# Minibinder variants against a Rhizophagus RBR-type E3 ubiquitin transferase

Target sequence: MSYFECIFCCESENRDFRKITKKCTHHAVICAECVNEYIKGQIDSKNILEFKCPMNDCNEIMKRHDVKNFTTNDIFKEYDELTYNIVIQRDPDFRWCKARCGVGQIHTGKDISPIIICYNCGVKSCYTHDVTWHEDQTCEEYDENMKKPDEYLSQNTKKCPKCSLSIEKNKGCDHMTCDNCRYEFCWSCLREYPCRLSH

Starting binder sequence: MDLKKVAEDVIDEEGASEHLDDRLTIQFFEIIIEFLKEVQRLDAAGEYAGLSPAQRDEAGVAWIREQLKVELPILIAENQ

Predicted starting complex, target first:
């Protein structure tokens, strides 16, 4: 029995050595586990166009079949998603599902027909604003309501006197507690709470 | 429509995995996207009027698959 030592990991026991591509002319001296890790590394670096055989002097390009044969199911799914996502996200009409169910789609209705119904989960999204669909509002009405948050925030937020985090006031009570630093202060005068006792 | 699933199924049915590298797979996805846009145009033109959302999806998938059975062998042959 002959045993090969993998040139990448230097292991020989329980290592599987297979021809990487149909056209490769070199010996199979890189174990299947190291080829799997090579492919994973290429995916993680987003450097995935034309997966060259990892053998230094080999210029053969791995086919989809070769990638499948050397990868775990999870890594092969990452490979397929990366190539698909490269293509589909180039399209300017591509939108992610706003329910975050993991899919996206191309919507050629654009601004004229802005409701996207997710093919996977059925949730509506707005093509124009790239948000969950704003029920009971046109896109024009949504735009007008977006202008209002700047006025609201300027009137209903103050900075924490201790840590400077912006704090939004709940209705009614001047006793504020900063969620960041736990400092208790009076909304009206920004002094340490209770400010009535200080007067 | 789940285009990734449609593409995977056609590749498997046509035995094309041995012929597709990353470049050809990307080109194949570009072709599928063009057929998706045609399906969306046909739907907007009323070709699927009277169908439920599920029936429209099935009709679109069937039409795209029919086109891809023609186009995938051509793509492979042009890049051999």
């Amino acid at each position: 029995m002959s045993y090969f030592e993998c040139i990448f990991c230097c292991e020989s026991e329980n290592r599987d050595f297979r021809k990487i591509t149909k056209k490769c002319t070199h010996h199979a001296v890189i174990c299947a586990e190291c080829v799997n890790e090579y492919i994973k590394g290429q995916i993680d670096s987003k450097n995935i166009l034309e997966f060259k055989c990892p053998m230094n002097d080999c210029n053969e390009i791995m086919k989809r079949h070769d990638v499948k044969n050397f990868t775990t199911n999870d890594i092969f799914k990452e490979y397929d998603e990366l190539t698909y996502n490269i293509v589909i996200q180039r399209d300017p009409d591509f939108r992610w599902c706003k329910a975050r169910c993991g899919v996206g789609q191309i919507h050629t209705g654009k601004d004229i027909s802005p409701i996207i119904i997710c093919y996977n989960c059925g949730v509506k999204s707005c093509y124009t604003h790239d948000v969950t669909w704003h029920e009971d509002q046109t896109c024009e009405e949504y735009d007008e309501n977006m202008k209002k948050p700047d006025e609201y925030l300027s009137q209903n937020t103050k900075k924490c006197p201790k840590c400077s985090l912006s704090i939004e006031k709940n209705k009614g009570c001047d006793h504020m507690t900063c969620d960041n630093c736990r400092y208790e202060f009076c909304w009206s005068c920004l002094r340490e709470y209770p400010c009535r006792l200080s007067h | 429509m789940d285009l990734k699933k449609v593409a995977e199924d056609v590749i498997d049915e046509e035995g094309a995995s041995e012929h597709l590298d990353d470049r050809l797979t990307i080109q194949f996805f570009e072709i599928i996207i063009e057929f998706l846009k045609e399906v969306q145009r046909l739907d907007a033109a009323g070709e699927y009027a009277g169908l439920s959302p599920a029936q429209r999806d099935e009709a679109g998938v069937a039409w795209i698959r029919e086109q891809l059975k023609v186009e995938l062998p051509i793509l492979i042959a042009e890049n051999q």

All structures and binding effects described here are computed predictions, not experimental findings.

## Serine 17 to aspartate

The binder's loop residue Ser17 hydrogen-bonds to target Arg64 and rests against target His65, with which it also shares a backbone hydrogen bond. With aspartate here, the variant ranks about level with the start, which remains the working design. Asp17 keeps the His65 contacts and forms a salt bridge with Arg64. Hydrogen bonds lost elsewhere, to target Tyr79 and Ile106, may offset the new charge pair.

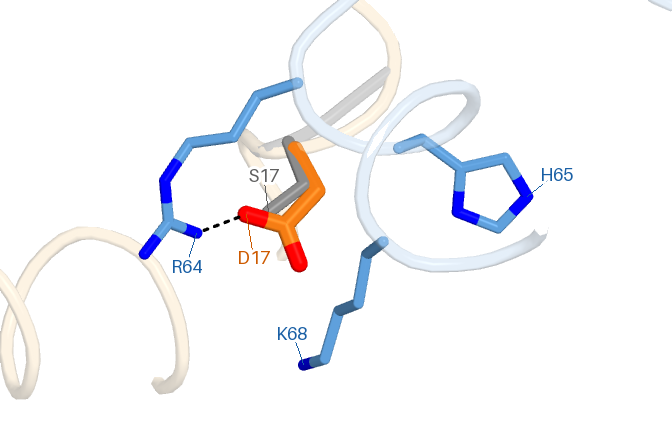
Serine 17 (gray) to aspartate (orange), with target Arg64, His65 and Lys68 in blue. In every panel, a dashed line is a polar contact in that particular model; the discussion ignores those that don't recur across predictions.

## Isoleucine 26 to methionine

Ile26, in the binder's second helix, touches target Val87. Predicted affinity is higher with methionine, and this variant becomes the working design. Met26 keeps Val87 and also reaches target Ile48, Leu49, Thr83 and Ile86. Its longer, flexible side chain probably fills this largely nonpolar patch better than branched isoleucine does.

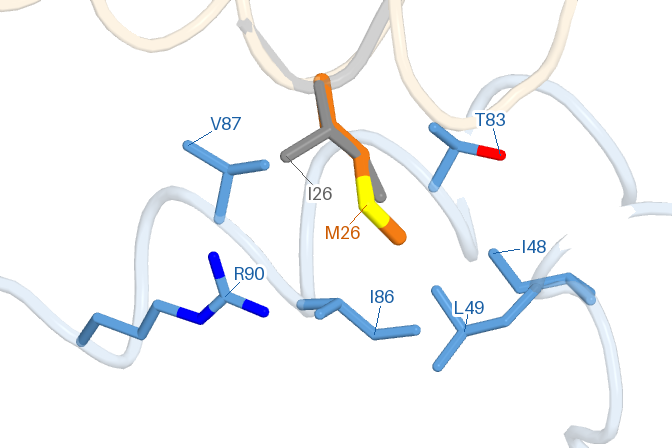
Isoleucine 26 to methionine, among target Ile48, Leu49, Thr83, Ile86 and Val87.

## Leucine 20 to glutamine

Leu20, in the binder's loop, makes a backbone-to-backbone hydrogen bond with target Arg64. The glutamine variant ranks far lower than the working design and is dropped. Gln20 only grazes Arg64, binder Ile11 leaves that arginine, and the backbone bond from Ser17 to target His65 disappears. A polar amide here may favor a different loop shape.

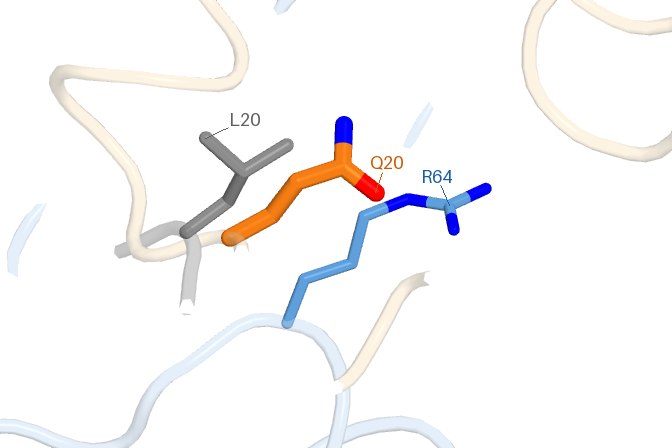
Leucine 20 to glutamine, beside target Arg64.

## Leucine 20 to phenylalanine

The same leucine, with its backbone bond to target Arg64, becomes phenylalanine. This variant is inferior by the score, so leucine stays. Phe20 preserves the bond, but Ser17 loses its backbone bond to target His65, and Met26 parts from target Leu49 and Ile86. Accommodating the ring seems to displace neighboring parts of the binder.

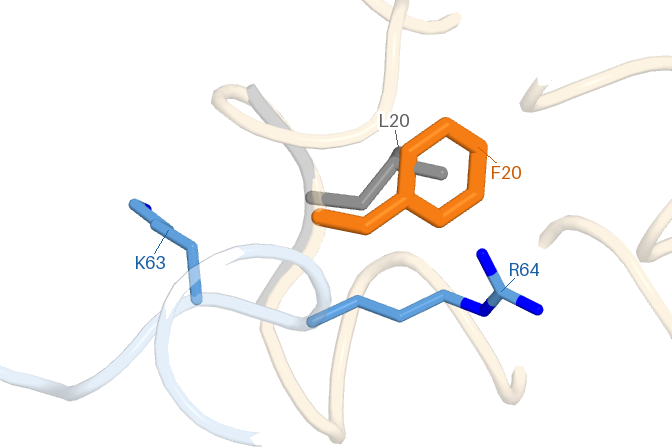
Leucine 20 to phenylalanine, with target Lys63 and Arg64.

## Leucine 20 to tryptophan

Tryptophan next replaces Leu20, the backbone partner of target Arg64. Predicted affinity is much lower, and the working design is unchanged. Trp20 holds the backbone bond and lies against Arg64, yet Met26 loses target Ile48 and Thr83. The added bulk plausibly costs more along the second helix than it gains locally.

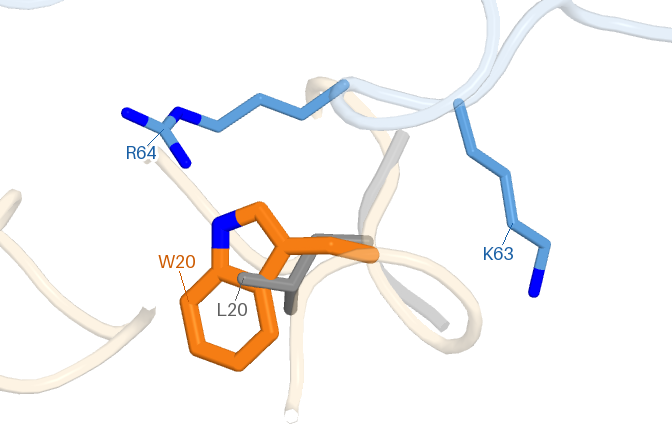
Leucine 20 to tryptophan, with target Lys63 and Arg64.

## Leucine 3 to phenylalanine

Leu3, early in the binder's first helix, sits against target Tyr84. The phenylalanine variant ranks lower and is not kept. Phe3 finds no stable contact, and neighboring Asp2 loses target Tyr119. Although aromatic rings can stack, this one may not fit beside Tyr84.

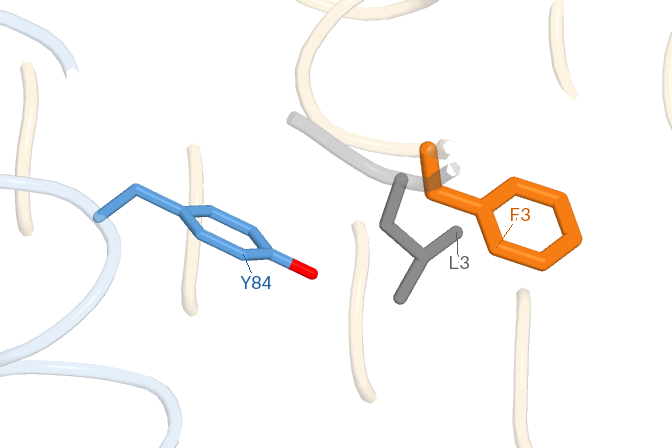
Leucine 3 to phenylalanine, near target Tyr84.

## Aspartate 22 to serine

Asp22 begins the binder's second helix and, in the working design, hydrogen-bonds to the backbone of target Glu50. Serine is superior by the score and is carried forward. Ser22 bonds to target Tyr79 and the backbone of target Leu49, although Met26 loses its Leu49 contact. A small neutral hydroxyl likely suits this spot because it can hydrogen-bond without placing negative charge near Glu50.

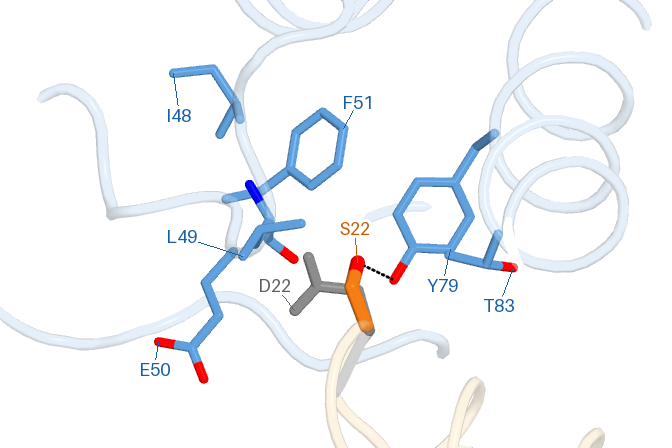
Aspartate 22 to serine, with target Ile48, Leu49, Glu50, Phe51 and Tyr79.

## Leucine 20 to alanine

Binder Leu20, still bonded through its backbone to target Arg64, is shortened to alanine. Predicted affinity is essentially unchanged, and the working design retains leucine. Ala20 makes the same bond, while binder Asp12 gains a salt bridge to target Lys68. The position appears to contribute mainly through its backbone, tolerating a small aliphatic side chain better than an amide or a ring.

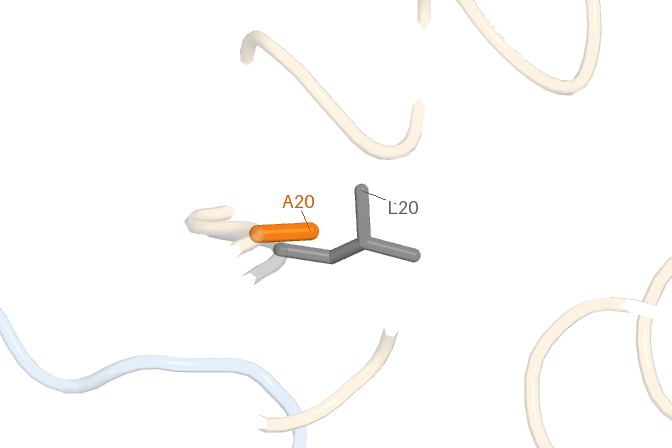
Leucine 20 to alanine, with no target residue near enough to be drawn.

## Serine 17 to tryptophan

Binder Ser17 now both touches and hydrogen-bonds to target Arg64 and His65. Tryptophan in its place ranks lower and is set aside. Trp17 leans on Arg64 but makes neither hydrogen bond, and Arg64 loses its contact with binder Ile11 and its salt bridge with binder Asp12. The large indole probably crowds this network.

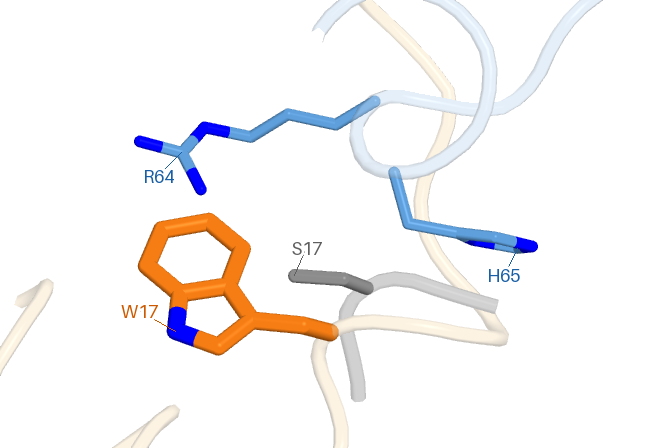
Serine 17 to tryptophan, beside target Arg64 and His65.

## Aspartate 2 to valine

Asp2, just ahead of the binder's first helix, contacts target Tyr119. By the score, valine is inferior, so aspartate remains. Val2 has no lasting target contact, and binder Gln40 loses its hydrogen bonds to the backbone of target Ile106 and Thr108. Asp2 may help seat this end of the binder.

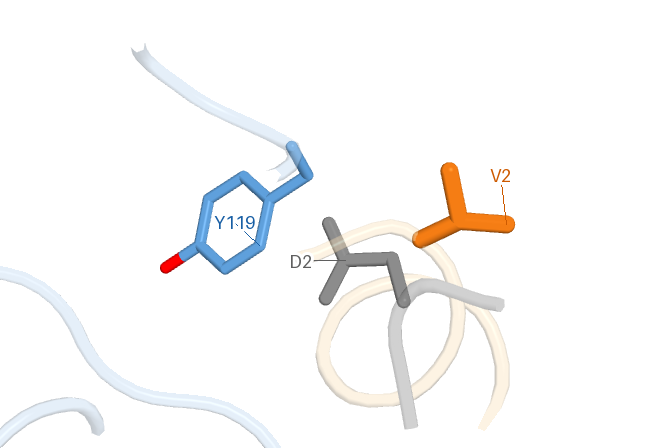
Aspartate 2 to valine, near target Tyr119.

## Serine 17 to lysine

Lysine replaces binder Ser17, the hydrogen-bond partner of target Arg64 and His65. The variant has far lower predicted affinity and is discarded. Lys17 hardly reaches Arg64, binder Ile11 and Asp12 both lose that arginine, and binder Glu18 leaves His65. A long, positive side chain probably repels Arg64 and unsettles the contacts around it.

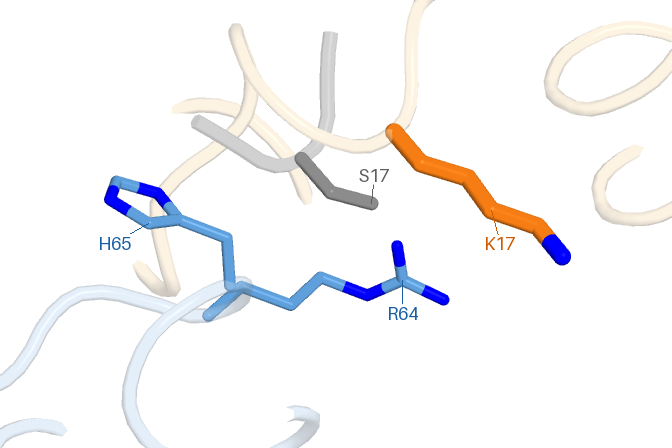
Serine 17 to lysine, beside target Arg64 and His65.

## Arginine 23 to serine

Arg23, in the binder's second helix, lies against target Glu50 and forms a salt bridge with it. The serine variant ranks about the same as the working design and is not adopted. Ser23 loses the bridge and merely brushes target Leu49, which suggests that the charge pair contributes little overall.

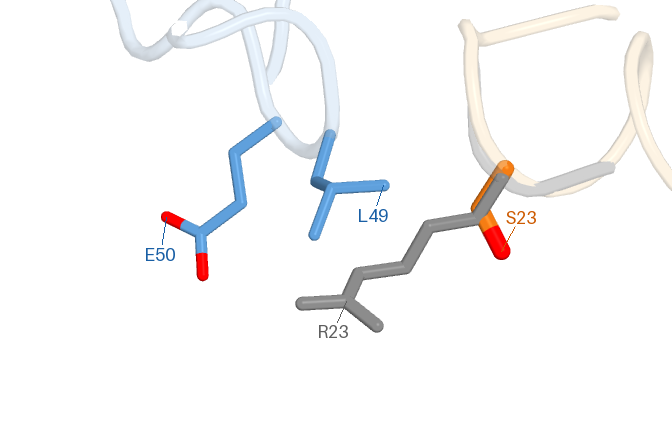
Arginine 23 to serine, with target Leu49 and Glu50.

## Aspartate 21 to histidine

Asp21, the last loop residue before the binder's second helix, touches target Ile61. Histidine is markedly inferior by the score and is not retained. The binder shifts on the target, with His21 meeting target Arg64 and binder Lys4 losing target Glu81 and Tyr84. Aspartate often caps the start of a helix, so losing such a cap is one possible cause.

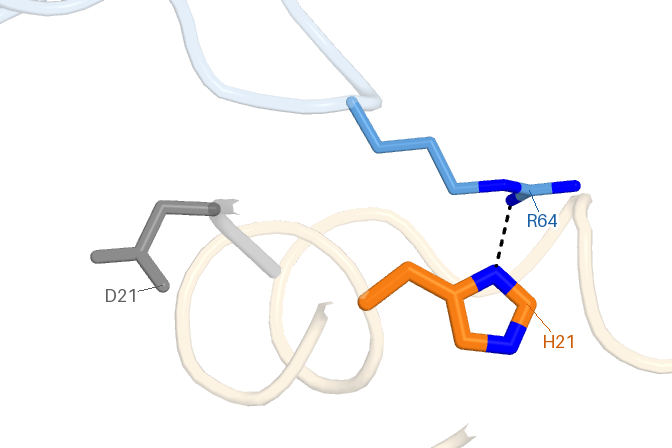
Aspartate 21 to histidine near target Arg64, with the old binder superimposed on the new pose.

## Glutamate 8 to leucine

Glu8, in the binder's first helix, holds its negative charge close to that of target Asp80. With leucine the variant ranks higher, and the mutation joins the working design. Leu8 rests against Asp80. The gain likely comes from relieving repulsion, perhaps helped by the new packing.

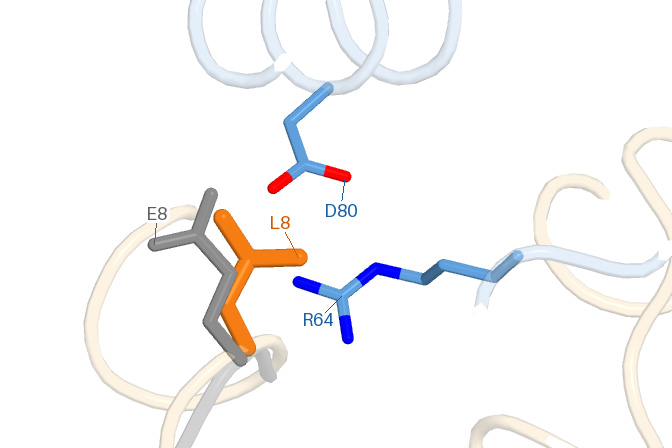
Glutamate 8 to leucine, with target Arg64 and Asp80.

## Glutamate 18 to proline

Glu18, in the binder's loop, lies against target His65. Proline leaves predicted affinity about where it was, and glutamate is kept. Pro18 maintains the His65 contact, so neither the charge nor the greater backbone freedom of glutamate seems necessary here.

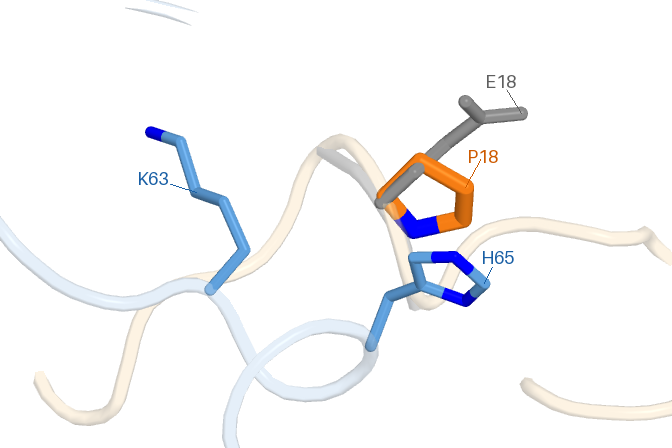
Glutamate 18 to proline, with target Lys63 and His65.

## Met26, Ser22 and Leu8 together

The best design overall combines isoleucine 26 to methionine, aspartate 22 to serine and glutamate 8 to leucine. It ranks far higher than the start, and its interface is predicted with confidence.

Final binder sequence: MDLKKVALDVIDEEGASEHLDSRLTMQFFEIIIEFLKEVQRLDAAGEYAGLSPAQRDEAGVAWIREQLKVELPILIAENQ

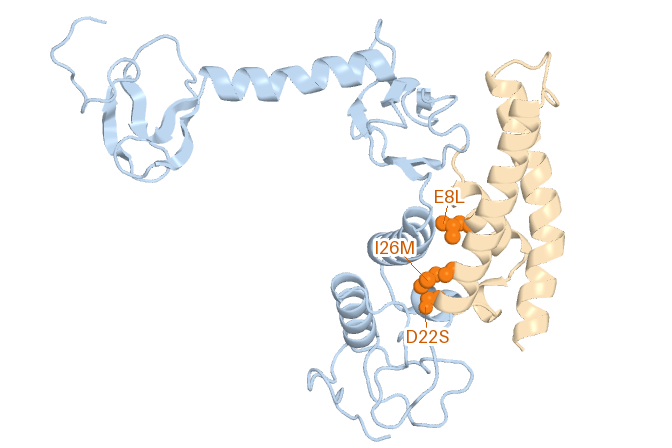
The final complex, with the target pale blue, the binder pale orange and the mutated side chains as orange spheres.

## What this target wants from a binder

The predictions favor a nonpolar face on the binder's second helix, where Met26, Phe29 and Ile33 cover target Leu49, Thr83, Tyr84, Val87, Ile88 and Ile106. Flexible methionine is preferred to isoleucine at position 26. Alongside, binder Glu30 and Lys37 pair with target Arg90 and Asp91, and Gln40 hydrogen-bonds to target Ile106 and Thr108. Of these binder positions, only 26 is tested by a mutation.

Near target Asp80 and Glu50, neutral residues are favored over acidic ones: leucine at binder position 8 and serine at 22. The serine's exact partner varies, and in the final model it bonds to the backbone of target Ile48.

The binder's loop meets target Arg64 and His65 partly through backbone hydrogen bonds. It fares best with a short serine or aspartate at 17, leucine or alanine at 20, and aspartate at 21, while proline at 18 and serine at nearby 23 are tolerated. The predictions argue against bulk or positive charge at 17, aromatic rings or glutamine at 20, and histidine at 21. At the binder's N terminus, they favor Asp2 over valine and Leu3 over phenylalanine.